# An antibody Fv against ribosomal protein uL23

The target is large ribosomal subunit protein uL23 from the unclassified Parcubacteria group.

Target sequence: MPQGKNPGLYKIVEKPIVTEKAVSLSGGNKYVFRVSPKTNKVEVRKAIEKLYDVKVKDIRVINVIAKKRQVGRFEGWRSGFKKAIITLEKGFSIEISHS

Starting Fv, numbered sequentially along each chain: VH: QVQLVQSGAEVKKPGASVKVSCKASGYTFTDYAMSWVRQAPGQGLEWMGVIDTDGDTDYAQKLQGRVTMTTDTSTSTAYMELRSLRSDDTAVYYCARLQGDTMKVWGQGTTVTVSS VL: DIQMTQSPSSLSASVGDRVTITCRASEDVYLLLSWYQQKPGKAPKLLIYAVIALHTGVPSRFSGSGSGTDFTLTISSLQPEDFATYYCQQYYDNYTFGQGTKLEIK

Backbone model:
């Protein structure tokens, strides 16, 4: 049953990042995802392994800090987010095409 | 090699029942859920339901009350029974093995024709 | 049930064309979106899962994108063997298919 067994797990990984730079990392078996700001490595590992049916070797989480932005005479905040760089165990890959 | 082999074509009258079998080989049957999908002539794919590894089932709302999905682990076979058949149940019926909640392996399909 | 709506319902294209098919979910399905190819008289075949991942043996001219409710399948250079009907499927809350997109090769 998709949602019924682990309903919150799928909300952890928000978006795959498939920019030219991110795709170039797949040659080193590394993949980049935008993840929930409130997550941790343990939850990201579970989510990725479930989502892509792979085994994760290593996870590096990068906090992209919220930045101030100026709109006219007012300062505001551009929201921050988390990136996860996922390295897969040998024998596992995610085949991605950016054509 | 993972294979799903389905029972042969069936011709039924309205009001009857049909039971389609799906025999699995090449994997540990109890490790994966089985889903059933049908396709009426000239139409798209319609999900019917799923039976999980623990025997728990979930059915499409449209079919609730008319469909039963079971397994026999001793023969590695999944079954789909559709009762109170109507002419609009005429379709090809597929079993599909779920892995990571995607349907990676499909049976060859079973044609069920419901006609008076 | 989550409803999946594909666009267009059908299209004709020439070998070598870039083809784009879209899929919209009635509610957020996150990354739990797959694409299937079906040729006449055959069972469907999985093409793409989790929005972007190519299933084993799928040519690299196929790609997927999107998240949430809006998703796209792209064929970068259409081949004669790509004549088929394509289905998106969400698998966040049970499994529902889009109505299909029939691709005809000129």
């Amino acid at each position: 049953m998709p949602q019924g067994k682990n309903p919150g797990l799928y909300k952890i990984v928000e978006k795959p990042i498939v920019t030219e730079k991110a795709v170039s990392l797949s040659g080193g078996n590394k993949y980049v995802f935008r993840v929930s700001p409130k997550t941790n490595k343990v939850e990201v590992r579970k989510a990725i392994e479930k989502l892509y049916d792979v085994k994760v070797k290593d996870i590096r989480v990068i906090n992209v800090i919220a930045k101030k932005r100026q709109v006219g005479r007012f300062e505001g905040w551009r929201s921050g987010f988390k990136k996860a760089i996922i390295t897969l165990e040998k024998g596992f890959s995610i085949e991605i095409s950016h054509s | 090699q993972v294979q799903l082999v389905q029972s042969g074509a069936e011709v039924k009258k309205p009001g009857a029942s049909v039971k389609v079998s799906c025999k699995a080989s090449g994997y540990t049957f109890t490790d994966y859920a089985m889903s059933w999908v049908r396709q009426a002539p000239g139409q798209g794919l319609e999900w019917m339901g799923v039976i999980d590894t623990d025997g728990d089932t979930d059915y499409a709302q449209k079919l609730q009350g008319r469909v039963t999905m079971t397994t026999d682990t001793s023969t590695s076979t999944a079954y789909m029974e559709l009762r109170s058949l109507r002419s609009d149940d005429t379709a090809v019926y597929y079993c599909a093995r779920l892995q990571g909640d995607t349907m990676k392996v499909w049976g060859q399909g079973t044609t069920v024709t419901v006609s008076s | 049930d989550i409803q999946m709506t594909q666009s267009p319902s059908s299209l004709s294209a020439s070998v070598g064309d870039r083809v784009t098919i879209t899929c919209r979910a009635s509610e957020d399905v996150y990354l739990l979106l797959s694409w299937y190819q079906q040729k006449p008289g055959k069972a469907p075949k999985l093409l793409i899962y989790a929005v972007i991942a190519l299933h084993t043996g799928v040519p690299s001219r196929f790609s997927g994108s999107g998240s949430g409710t809006d998703f796209t399948l792209t064929i970068s250079s259409l081949q004669p063997e790509d004549f088929a009907t394509y289905y998106c499927q969400q698998y966040y809350d049970n499994y529902t298919f889009g109505q299909g997109t029939k691709l005809e090769i000129k």

All structures are computed, and whether a mutation strengthens, weakens or maintains binding is likewise a prediction, not a measurement.

## CDR-L2 and its flanking framework

The first candidate combines VL I52P in CDR-L2 with VL Y95H in CDR-L3, and comes out behind the starting baseline in the prediction. Proline keeps isoleucine's contacts with target P16 and I96 and adds hydrogen bonds to S97, but loses V18 and Y52. VL Y95 only grazes target P2, and histidine finds no lasting partner. Reduced hydrophobic contact may be the cost, though neither mutation is isolated.

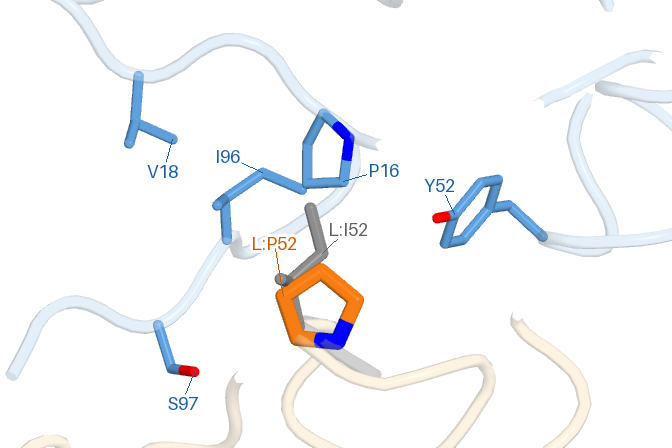
VL I52P near target P16, Y52, I96 and S97, with the old side chain gray, the new one orange and target residues blue. Here and below, any dashes link polar atoms that lie close in one sampled model; the text follows the consensus of the predictions, so the two can differ.

VL A50R is predicted to be strongly deleterious. The alanine lies against target L51 and Y52, its backbone hydrogen-bonded to Y52. With arginine, the complex cannot be modelled reliably, suggesting that a long, charged side chain does not fit here.

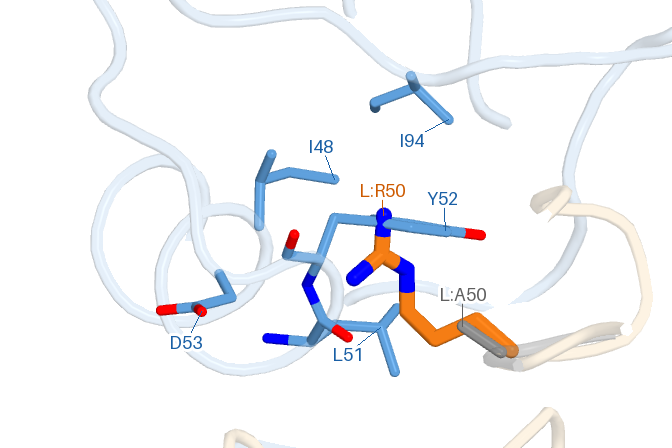
VL A50R overlaid on the baseline pose, near target L51, Y52 and D53.

VL Y49M with VL A53R also falls far behind in the prediction. Both original residues, one in the framework and one in CDR-L2, touch target Y52, and the candidate has no dependable binding mode. Removing an aromatic neighbor or introducing a bulky charge could each disturb that tyrosine's surroundings.

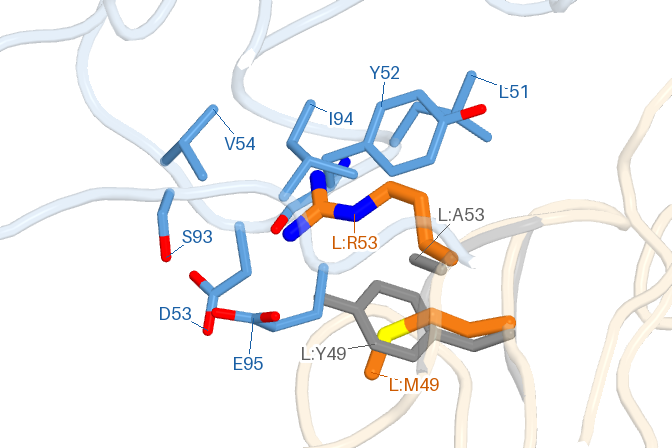
VL Y49M and VL A53R overlaid on the baseline pose, near target Y52, D53 and E95.

## Loops facing the target's N-terminal region and Y52

VH D101S in CDR-H3, paired with VL Y30G in CDR-L1, is predicted to be deleterious. The aspartate rests against target P2, whereas serine only brushes Q3. Glycine gives up the tyrosine's contact with target K11, where an aromatic ring suits the lysine's aliphatic stem. Either loss could matter.

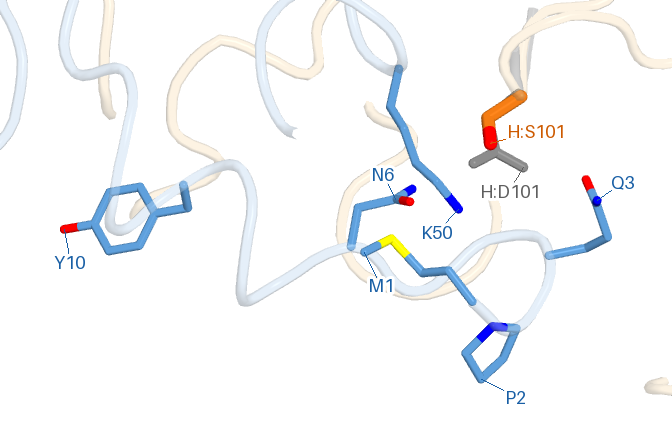
VH D101S near target P2, Q3, Y10 and K50.

The candidate carrying VH D56M and VL A53P comes out far behind in the prediction. VH D56, in CDR-H2, has no persistent target contact, while VL A53 adjoins target Y52. No reliable complex emerges. Proline may distort CDR-L2, but the methionine cannot be ruled out.

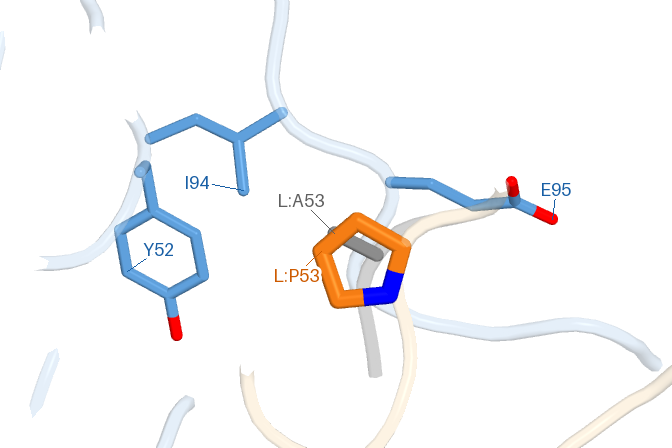
VL A53P near target Y52, I94 and E95.

VL Y95L is predicted to be neutral. Leucine settles against target P2, which tyrosine merely skims, so this extra nonpolar contact appears to count for little. The baseline stays unchanged.

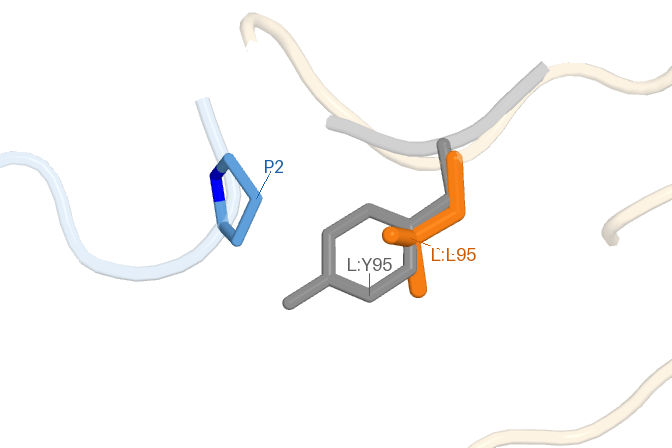
VL Y95L beside target P2.

On its own, VH D101S comes out level with the baseline in the prediction and is not kept. Serine maintains the contact with target P2, so the charge seems dispensable in this background. That points to VL Y30G as the likelier liability in the earlier pair.

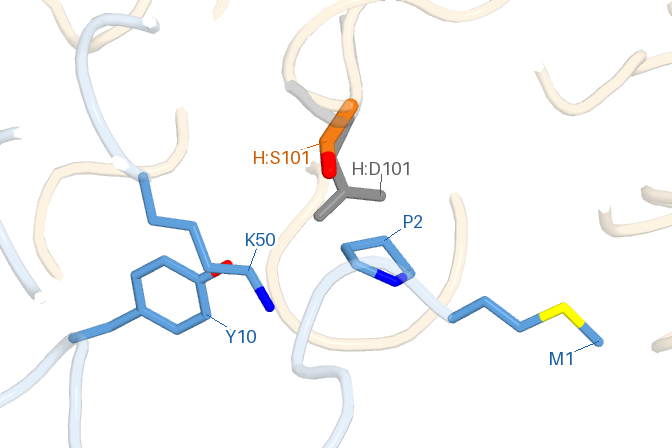
VH D101S near target M1, P2, Y10 and K50.

For VL Y30Q, the predicted effect is deleterious. Glutamine touches target Y10 instead of K11, and the framework residues VL R18 and VL S60 lose hydrogen bonds to the target's C-terminal tail. A flexible amide appears to be a poor substitute for the ring.

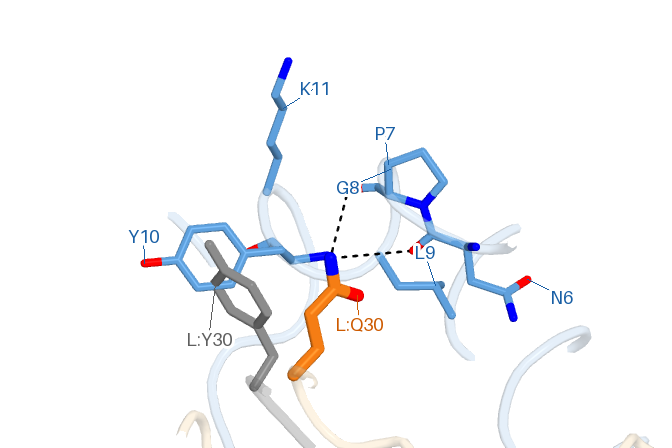
VL Y30Q near target P7, Y10 and K11.

## CDR-L1 and neighboring loops

VH D52G with VL L31A is predicted to be strongly deleterious. The CDR-H2 aspartate hardly reaches target M1, but the CDR-L1 leucine nestles among target V13, E14, K15, P16 and L51. The candidate cannot be placed reliably. Shortening the leucine is the more plausible cause, since alanine would leave much of that surface uncovered.

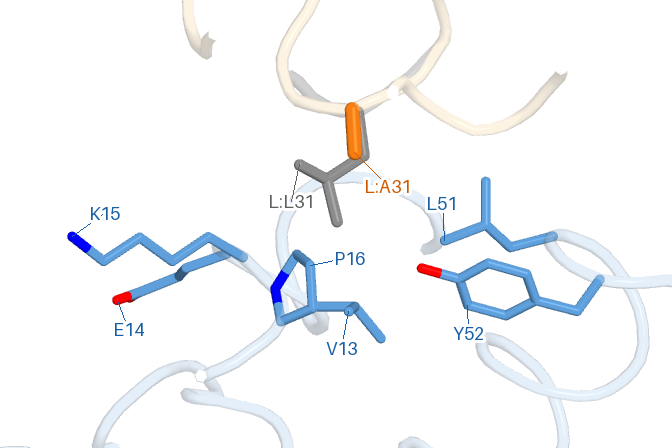
VL L31A among target V13, E14, K15, P16 and L51.

The next candidate, VL L32D, lands far behind in the prediction. Leucine lies against the ring of target Y10, and with aspartate no convincing complex forms. A carboxylate here would probably have to shed water without finding a compensating partner.

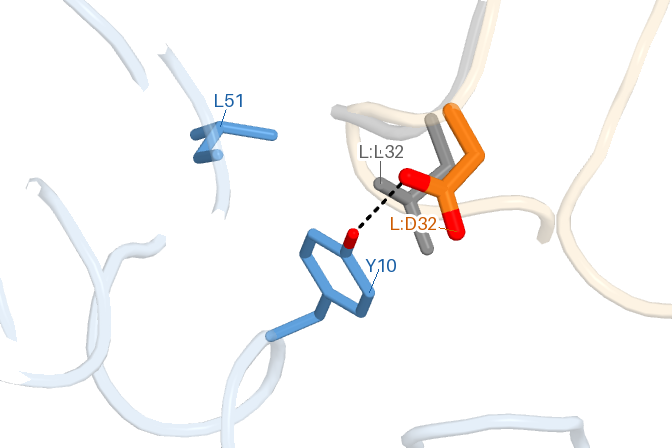
VL L32D near target Y10 and L51.

Back in CDR-L2, VL A50L is predicted to be strongly deleterious. Although leucine is nonpolar like alanine, the arrangement against target L51 and Y52 gives way to an uncertain one. Taken with the arginine result, this suggests a limit on size regardless of charge.

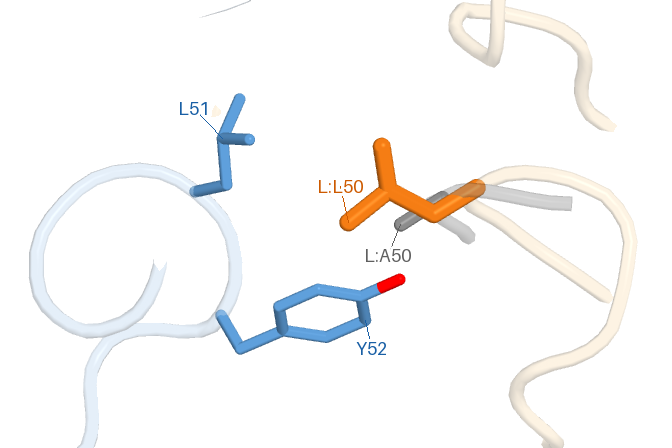
VL A50L near target L51 and Y52.

VL Y30R, together with VL Y92D in CDR-L3, comes out behind in the prediction. Arginine reaches target Y10 and K11, while aspartate loses the tyrosine's faint contacts with Q3 and K11. The Fv shifts, separating VL L31 from target L51 and breaking the VL A50 hydrogen bond to target Y52. Arginine beside a lysine may be unfavorable, but the mutations' effects cannot be separated.

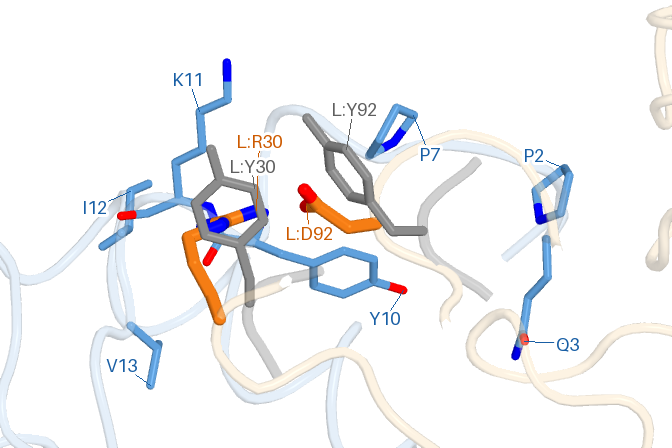
VL Y30R and VL Y92D near target Q3, Y10 and K11.

Combining VH D54R with VL L31S is predicted to be deleterious. Neither residue at VH 54, in CDR-H2, engages the target consistently. Serine retains target L51 but loses the stretch from V13 to P16, and the Fv again shifts and loses the VL A50 hydrogen bond. A small side chain at VL 31 is once more the likely weakness.

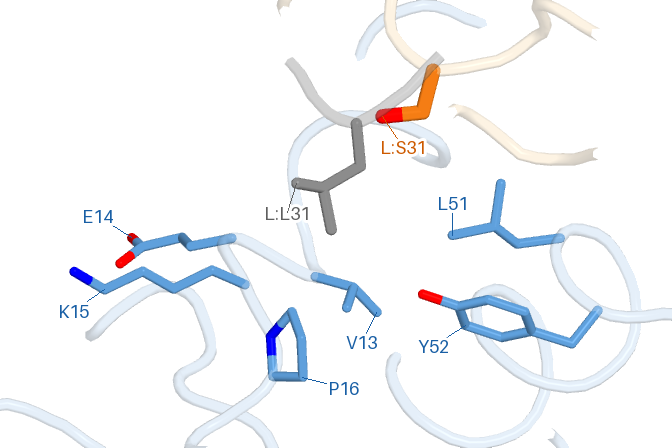
VL L31S among target V13, E14, K15, P16 and L51.

## CDR-L3 and the surface around target Y10

VL Y95R comes out ahead in the prediction and becomes the baseline. Arginine lies against target P2, VH D56 now touches target M1, and VH D101 forms a salt bridge with target K50. Since leucine also reaches P2 without benefit, the gain may come indirectly through these VH contacts.

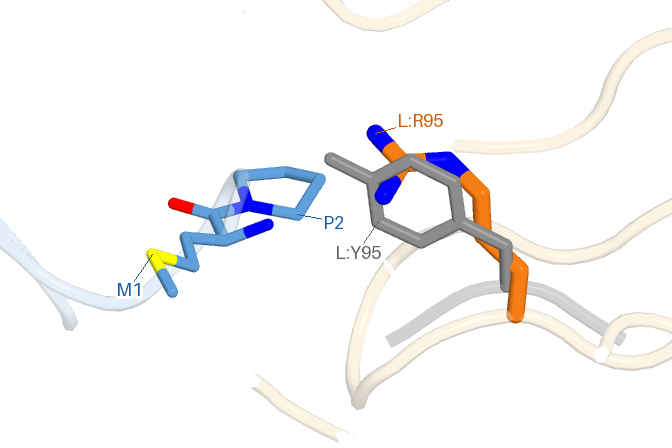
VL Y95R near target M1 and P2.

On this baseline, VL L32P with VL Y92F is predicted to be beneficial, and both are carried forward. Proline keeps the contact with target Y10 and adds L51. At VL 92, tyrosine touches target Q3, whereas phenylalanine, lacking the hydroxyl, lies against Y10 and K11. Better nonpolar coverage around Y10 may explain the gain, which belongs to the pair.

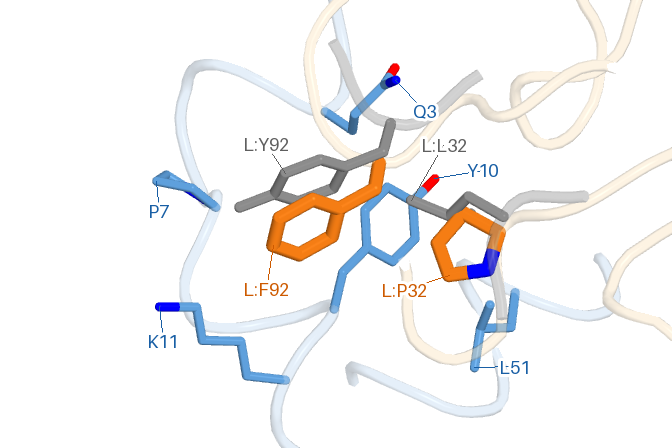
VL L32P and VL Y92F near target Q3, Y10, K11 and L51.

VL P32Y falls behind the new baseline in the prediction. Tyrosine touches the same target residues, Y10 and L51, and the backbone of VL F92 even gains a hydrogen bond to target Q3. The contacts do not explain the result; proline's compactness or rigidity may suit the loop better.

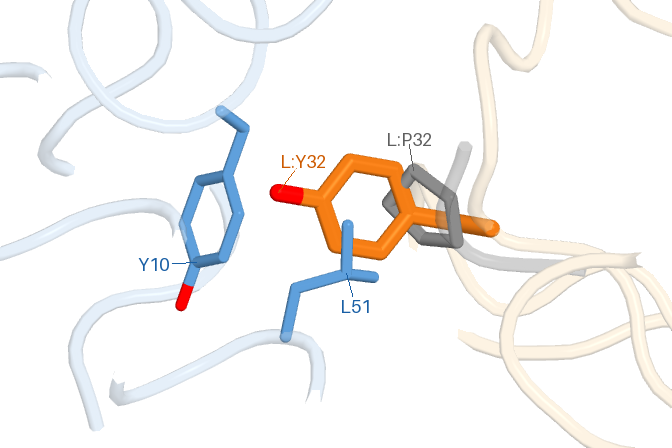
VL P32Y beside target Y10 and L51.

## CDR-H3 near target K50 and D53

The predicted effect of VH Q99M is neutral, so glutamine stays. Its hydrogen bond to target D53 gives way to a glancing methionine contact, while VH D52 comes against target M1 and VH D101 against target K50. These gains may offset the loss, or the exposed bond may contribute little.

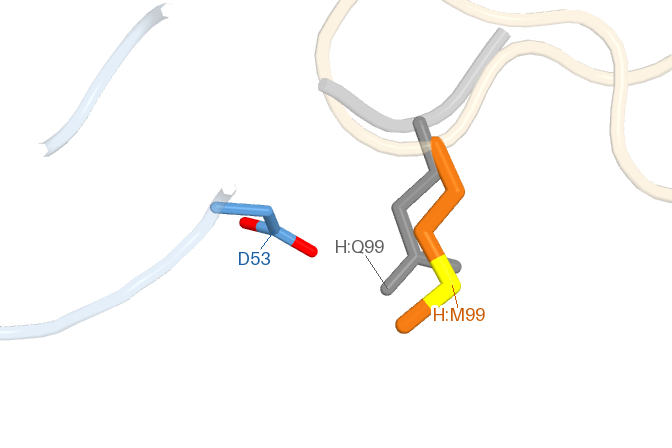
VH Q99M beside target D53.

VH G100N is predicted to be beneficial and is kept. Glycine only skirts target K50, L51 and D53, while asparagine hydrogen-bonds to the K50 backbone and rests against D53. Its amide suits an available carbonyl near the end of a helix. VL R18 also hydrogen-bonds to the backbone of target S99, and VL I52 regains target Y52.

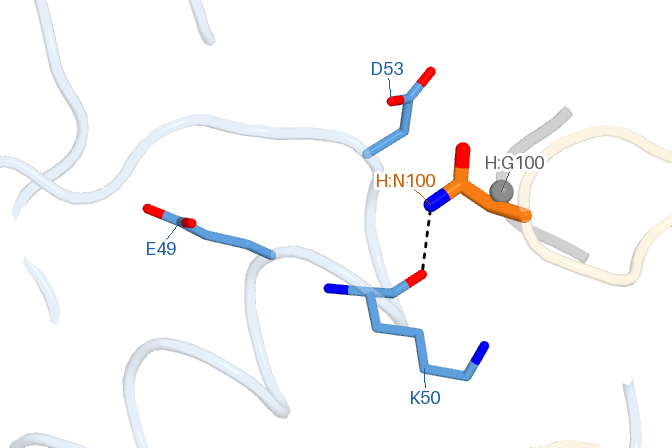
VH G100N near target E49, K50 and D53.

## The complete interface

The best design carries VH G100N, VL L32P, VL Y92F and VL Y95R. It comes out far ahead of the starting Fv in the prediction, with a confidently modelled interface.

Final sequence: VH: QVQLVQSGAEVKKPGASVKVSCKASGYTFTDYAMSWVRQAPGQGLEWMGVIDTDGDTDYAQKLQGRVTMTTDTSTSTAYMELRSLRSDDTAVYYCARLQNDTMKVWGQGTTVTVSS VL: DIQMTQSPSSLSASVGDRVTITCRASEDVYLPLSWYQQKPGKAPKLLIYAVIALHTGVPSRFSGSGSGTDFTLTISSLQPEDFATYYCQQYFDNRTFGQGTKLEIK

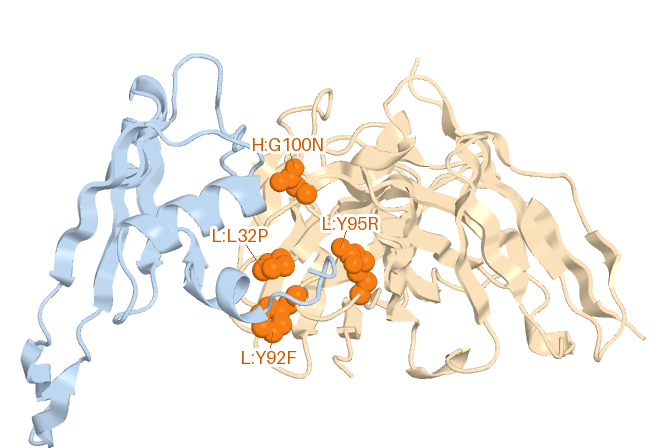
The final complex, with the target pale blue, the Fv pale orange and the mutated side chains as orange spheres.

The predictions favor a largely nonpolar VL surface over target Y10, L51 and Y52. They prefer small alanine at VL 50 and appear to need a substantial hydrophobic side chain at VL 31. VL Y49, VL I52 and VL A53 are best retained around target Y52, although each is changed only in a pair. Near target Y10 and K11, the preferred combination is tyrosine at VL 30, compact proline at VL 32 and phenylalanine at VL 92.

At the rim, the predictions favor polar partners. VH N100 bonds to the backbone of target K50, and VH D101 pairs with that lysine's charge and hydrogen-bonds to target Y10. Arginine is preferred at VL 95, though it has no steady target contact in the final model, while VH 99 tolerates methionine.

The changes to avoid, by the same predictions, are bulk at VL 50, aspartate or tyrosine at VL 32, loss of the ring at VL 30 and, on the evidence of paired mutations, shrinking VL 31 or placing arginine or proline at VL 53.